Student: This site on the target, a VOC domain-containing protein, features a phenylalanine on a strand, and a nanobody sits against it.

The target is: MDWTLEVIVVPVSDLDRSKRFYEEQLGFKVDHDTTFSEDARVLQLTPPGSGCSIVMGKGIVKGEPGTLKGVQLVVSDLEKARAQLVERGVEVGEIVRMNEADGGSFIFFDDPDGNSWAVQEIKARATGGEWK

The starting nanobody is: QVQLVESGGGLVQAGGSLRLSCAASGFTGNALYYAWYRQAPGKEREWVAAIFVTLRTERYADSVKGRFTISRDNAKNTVYLQMNSLKPEDTAVYYCNVLVIGEGKGSEDYWGQGTQVTVSA

Structure prediction before any mutation:
Amino acid sequence: MDWTLEVIVVPVSDLDRSKRFYEEQLGFKVDHDTTFSEDARVLQLTPPGSGCSIVMGKGIVKGEPGTLKGVQLVVSDLEKARAQLVERGVEVGEIVRMNEADGGSFIFFDDPDGNSWAVQEIKARATGGEWK
Amino acid sequence: QVQLVESGGGLVQAGGSLRLSCAASGFTGNALYYAWYRQAPGKEREWVAAIFVTLRTERYADSVKGRFTISRDNAKNTVYLQMNSLKPEDTAVYYCNVLVIGEGKGSEDYWGQGTQVTVSA
Repeated sequence: MDWTLEVIVVPVSDLDRSKRFYEEQLGFKVDHDTTFSEDARVLQLTPPGSGCSIVMGKGIVKGEPGTLKGVQLVVSDLEKARAQLVERGVEVGEIVRMNEADGGSFIFFDDPDGNSWAVQEIKARATGGEWK
Repeated sequence: QVQLVESGGGLVQAGGSLRLSCAASGFTGNALYYAWYRQAPGKEREWVAAIFVTLRTERYADSVKGRFTISRDNAKNTVYLQMNSLKPEDTAVYYCNVLVIGEGKGSEDYWGQGTQVTVSA
């Protein structure tokens, strides 16, 4: 029986600011942005190529903004991904190389509320290869 | 085929109660939320209530707070709207709505055909 992670809730304080960050700066696809009332709104975005989405809300999501830590993305080309993030105004550090093997290189950034993200390079993903 | 079938509408005197049901079928994805909307003649459709499944939260429009309760029966895949202390201004066609996520298609938004609620003075 397979277990698939489908949705991660990201606690944020300002949906319009977070929508611009995740859609325009990270390139996530907006799936839904539904306003129920002045104090109730839900926003869903999906990273390109992911089966898992992120969900944010006004008046719906409980929890302190910025408290989600250590969510990790994978890309096939970290130099290119980092360059795109920098060009789009994301404050991201230098590439951290934990070892020489494929999968040993990372970058890190925060969203506007302080939710933290990591991006790992797995070059084998460019050809649909499996992680070993 | 996703199908939403509302029932439980009807004529009721002001101060009375009704319970609307929405039977959902034909989807295997996860529902992010179920919602009730209503539309009176000559007016735009307005949101009434929502239940957010994964977030385990219910929200209500100000005009119905304290009078209406949204709930869900997972075993029957059915969403309810309990309407108490009904007023003539609650008269409308009530629509069930579901947002389904997953299954590689992003999200799908589905609507029922509506059930009439008429509240007489």

How should I read the outcomes?

Tutor: Structures and outcomes alike are computed, with no experiment behind them. Numbering runs sequentially along each chain rather than by an antibody scheme, and each design is compared with the best design so far.

Student: Binder L32, in CDR1, rests on target V55. Assume L32I is introduced. Is binding predicted to drop?

Tutor: No, it's predicted to stay level. I32 only grazes target H32 and Q44, while binder Y33 gains a hydrogen bond to target T34 and binder K105 a salt bridge to target E6. These may offset the lost packing. L32 stays.

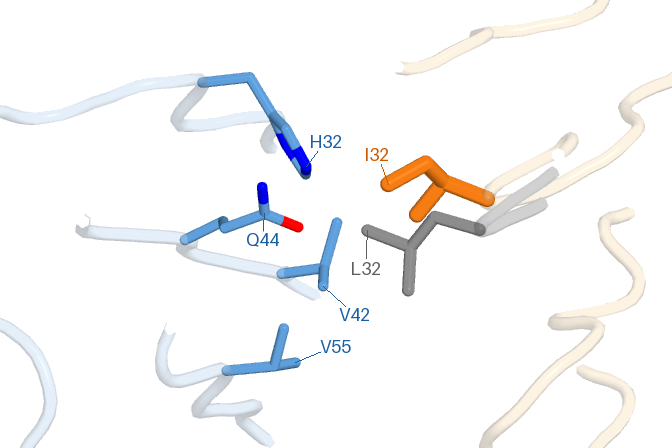
L32I beside target H32, V42, Q44 and V55, with the old side chain gray, the new one orange and target residues blue. Throughout, dashed lines are the polar contacts of just the one model drawn; the text follows the consensus of the predictions, so the two can differ.

Student: Binder F52, in CDR2, lies against target F36, V42 and I60. What is the consequence of F52Q?

Tutor: Greatly reduced predicted binding, with no reliable placement of the nanobody. A polar amide is probably a poor substitute for a ring among these hydrophobic side chains. F52 stays.

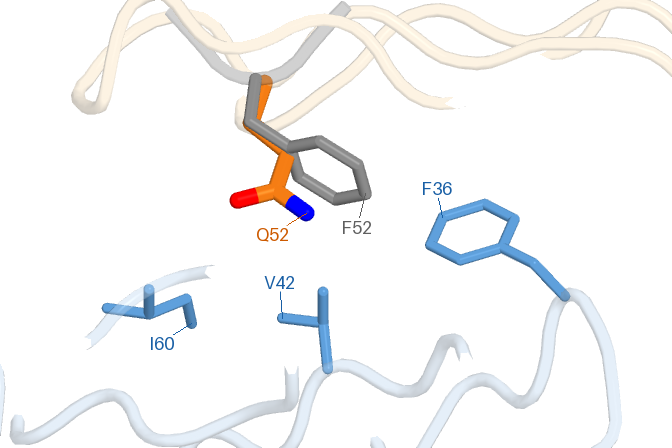
F52Q with target F36, V42 and I60.

Student: Binder T57, in CDR2, hydrogen-bonds to the backbone of target I60. Does T57V help, hurt or leave things neutral?

Tutor: It's predicted to be neutral. Valine has threonine's shape without the hydroxyl, and packs against I60 instead, apparently an even trade. Binder I101 also reaches target V7, while binder L55 loses target V61. The edit is not kept.

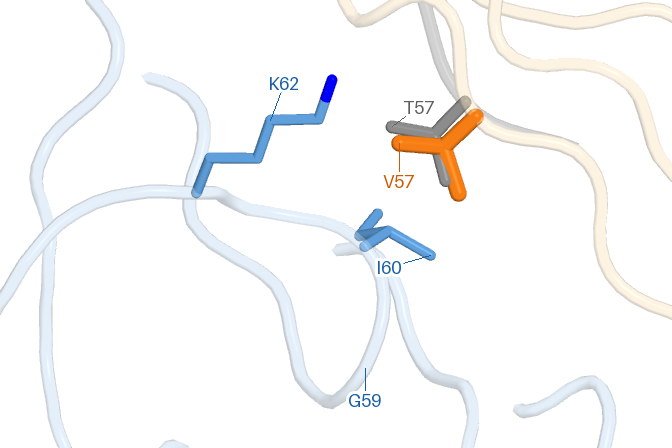
T57V with target G59, I60 and K62.

Student: Binder L55, in CDR2, touches target V9, I60 and V61. Binder S107, in CDR3, touches target H32 and hydrogen-bonds to target Q44. Do L55I and S107I together improve, impair or maintain binding?

Tutor: They're predicted to impair it. I55 keeps V9 and I60 but loses V61. I107 lies against target D31 and H32, with no hydroxyl for Q44, and binder T57 loses its hydrogen bond. Neither edit can be blamed alone, and both are dropped.

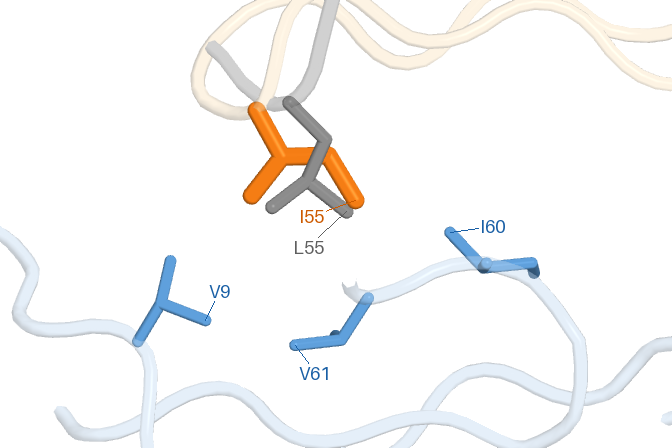
L55I with target V9, I60 and V61.

Student: Binder D109, in CDR3, has no lasting target contact. With D109N, is binding predicted to drop?

Tutor: No, it's expected to hold. N109 makes no lasting contact either, so this charge seems to matter little, though binder Y33 gains its bond to target T34. D109 stays.

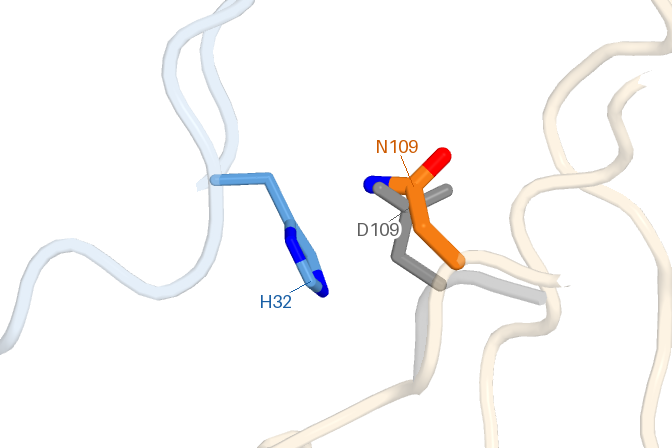
D109N with target H32.

Student: Its neighbour, binder E108, also lacks a stable contact. What follows from E108Q?

Tutor: Essentially unaltered predicted binding. Q108 merely brushes target H32, which suggests a position on the fringe of the interface. The edit is not kept.

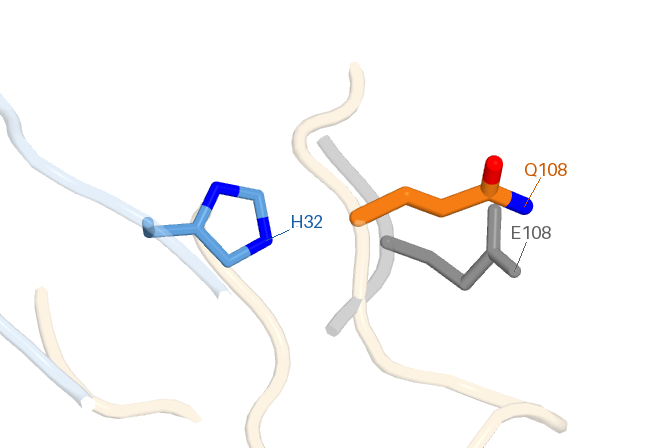
E108Q with target H32.

Student: Binder Y33, in CDR1, contacts target F36 and V42, as does binder F52, which also reaches target I60. How would you rate Y33N with F52I?

Tutor: The pair is predicted to hurt badly, and no dependable bound arrangement emerges. Removing both rings probably leaves the hydrophobic patch poorly covered, although the two effects can't be separated. Both aromatics stay.

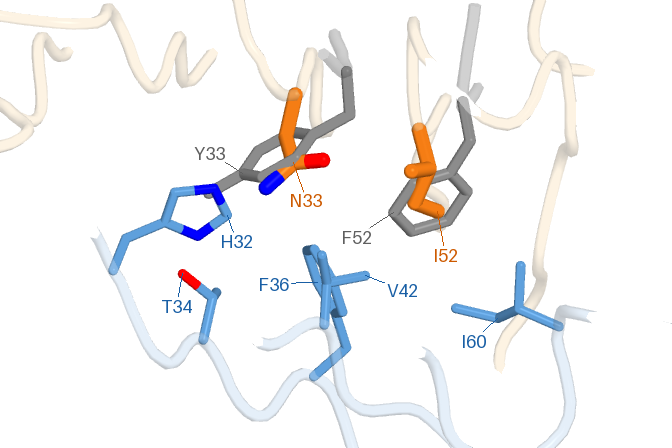
Y33N and F52I with target H32, T34, F36, V42 and I60.

Student: Binder A50, at the start of CDR2, only skims target F36. What is your estimate for A50P?

Tutor: Predicted binding is greatly impaired. P50 does pack against F36, and binder W47 gains a hydrogen bond to that residue's backbone, but binder T57 loses its bond to target I60. Proline lacks a backbone NH and may distort the strand leading into CDR2. It is dropped.

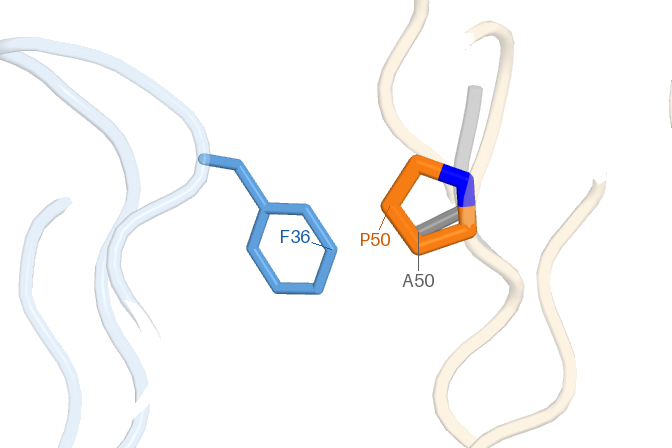
A50P with target F36.

Student: Back to binder T57 and its bond to the backbone of target I60. Suppose it becomes T57Y. Is binding predicted to drop?

Tutor: Yes, it's predicted to drop. Y57 hydrogen-bonds to the backbone of target G59, I60 and V61 and leans on I60 and K62, so the contacts don't explain the decline. Since valine is tolerated, size may be the problem. T57 stays.

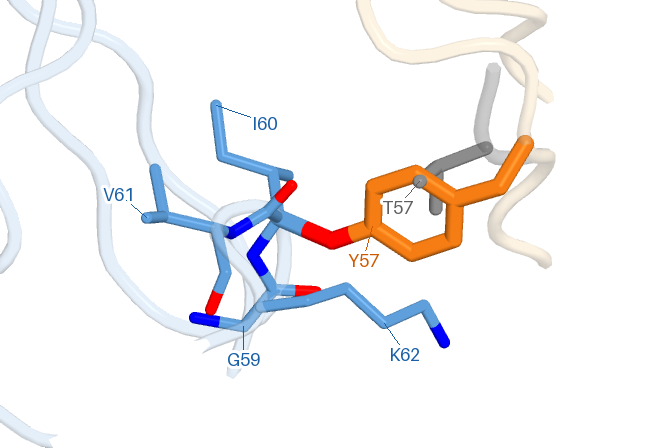
T57Y with target G59, I60, V61 and K62.

Student: Binder R59, in CDR2, hydrogen-bonds to the backbone of target D39 and G59. What does R59Y do?

Tutor: It reduces predicted binding. Y59 packs and hydrogen-bonds at target G59 and I60 but leaves D39. Binder T57 loses its hydrogen bond, and binder L55 loses target V61. Arginine's long, flexible side chain probably bridges the two target loops better, so it stays.

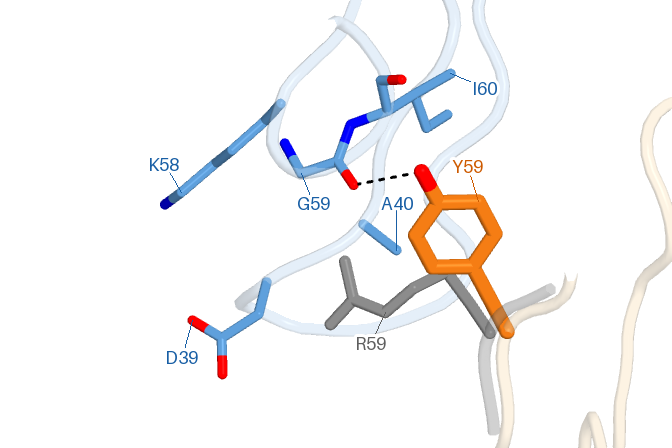
R59Y with target D39, A40, K58, G59 and I60.

Student: Binder S107 touches target H32 and bonds to target Q44. Is S107G helpful, harmful or neutral?

Tutor: Neutral, as modelled. Glycine hardly reaches H32 and gives up the Q44 bond, while binder Y33 bonds to target T34. The serine's contacts appear dispensable here, but with no gain the edit is not kept.

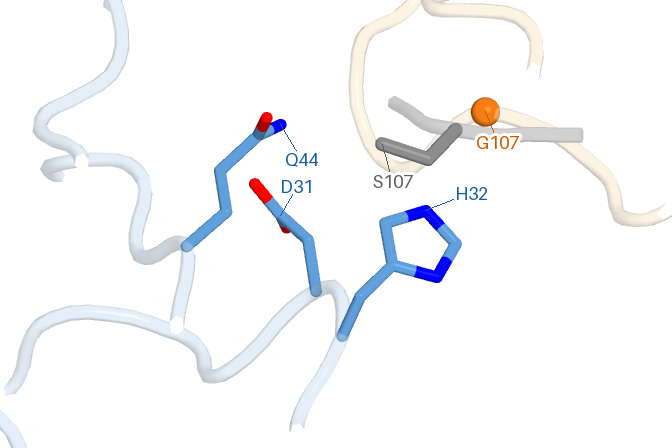
S107G with target D31, H32 and Q44.

Student: Binder A50 skims target F36, and binder V53, in CDR2, has no lasting contact. How do you expect A50T with V53P to affect binding?

Tutor: The pair is predicted to improve it. T50 packs against F36, and P53 stays off the target. Binder Y33 bonds to target T34, while binder L55 loses target V61. Threonine may fill space without proline's backbone penalty at position 50, and P53 may stiffen the loop, but neither is tested alone. Both carry forward in the best design so far.

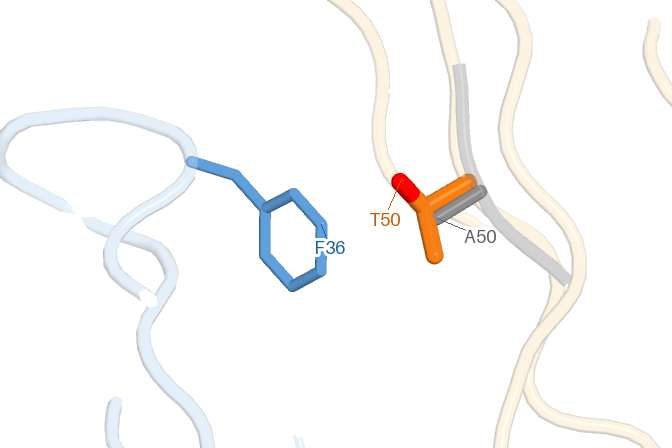
A50T with target F36.

Student: Binder G106, in CDR3, just grazes target D31. If G106D is added, is binding predicted to drop?

Tutor: No, it's predicted to rise. D106 forms a salt bridge with target K29. Binder K105 gains a salt bridge and a backbone hydrogen bond with target E6, and binder L32 meets target V42. Complementary charges plausibly help settle this loop. G106D carries forward.

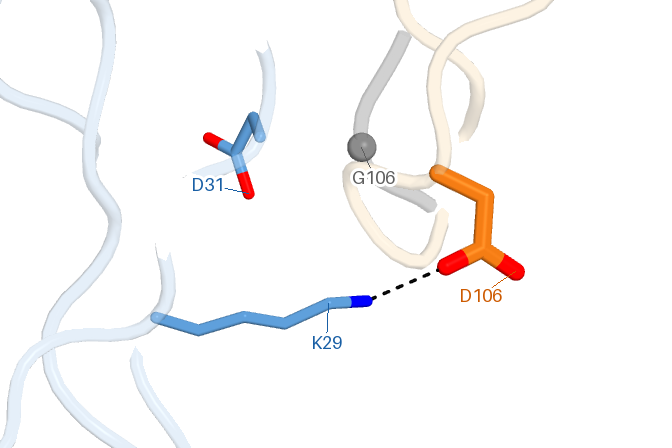
G106D with target K29 and D31.

Student: Binder L99, in CDR3, rests on target H32. What is the effect of L99V?

Tutor: Enhanced predicted binding. V99 still touches H32, binder S107 now hydrogen-bonds to it, and binder L55 packs against target I60. Binder K105 loses its bond to the backbone of target E6. The shorter side chain may let its neighbours fit better around the histidine. L99V joins the best design so far.

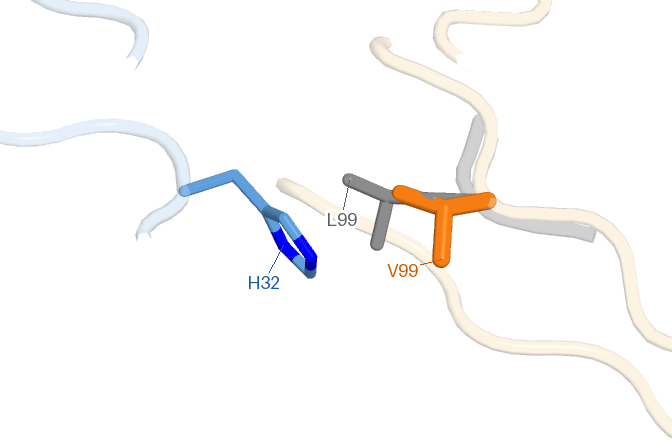
L99V with target H32.

Student: Binder Y33 now hydrogen-bonds to target H32 and T34 and lies against target T34, F36 and V42. How does Y33E rate?

Tutor: It's predicted to hurt. E33 keeps the H32 bond and touches F36, but loses T34 and V42. Binder L32 also loses V42, and binder S107 swaps its H32 bond for one to the backbone of target D31. A carboxylate likely cannot replace a ring on this largely hydrophobic surface. Y33 stays.

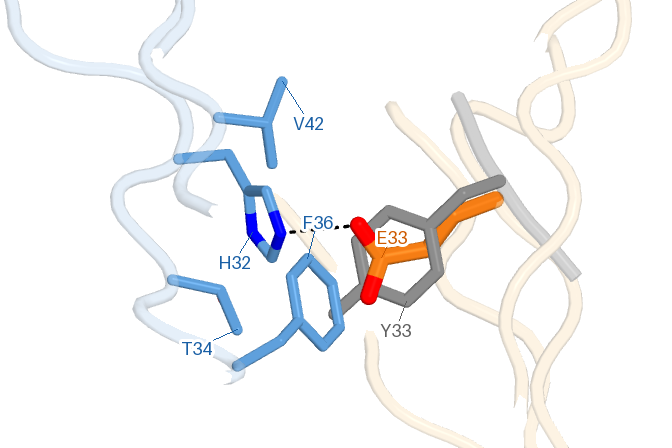
Y33E with target H32, T34, F36 and V42.

Student: Which design is best overall?

Tutor: The one carrying A50T, V53P, L99V and G106D. Its predicted binding is far better than the start's, and its interface is confidently modelled.

Its sequence is: QVQLVESGGGLVQAGGSLRLSCAASGFTGNALYYAWYRQAPGKEREWVATIFPTLRTERYADSVKGRFTISRDNAKNTVYLQMNSLKPEDTAVYYCNVVVIGEGKDSEDYWGQGTQVTVSA

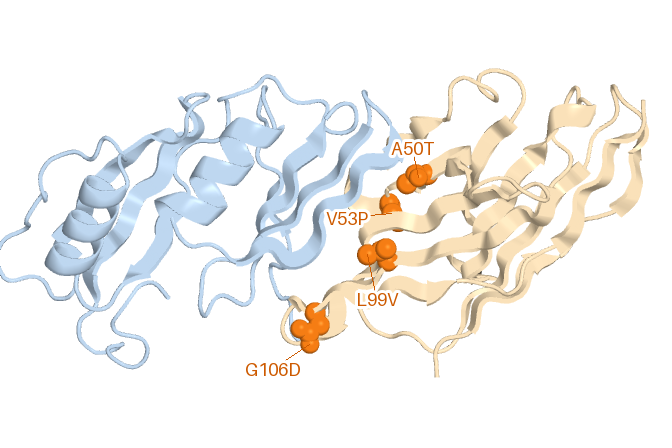
The final complex, with the target pale blue, the binder pale orange and side chains that differ from the start as orange spheres.

Student: So what does this target want from a binder?

Tutor: The predictions favor aromatics at binder positions 33 and 52 over target F36 and V42, with framework W47 and a small threonine at 50 also against F36. Along the target loop around I60, they favor binder L55, a compact residue at 57, and R59 reaching the backbone of target D39 and G59.

Against target H32, valine does better than leucine at binder 99. Aspartate is favored at binder 106, although its salt bridge to target K29 is not a steady feature of the final model, where binder K105 pairs with target E6. Binder positions 32, 107, 108 and 109 each tolerate a modest change.

The predictions argue against replacing either aromatic with a polar side chain, against proline at binder 50, and against tyrosine at binder 57 or 59, however many contacts it appears to add.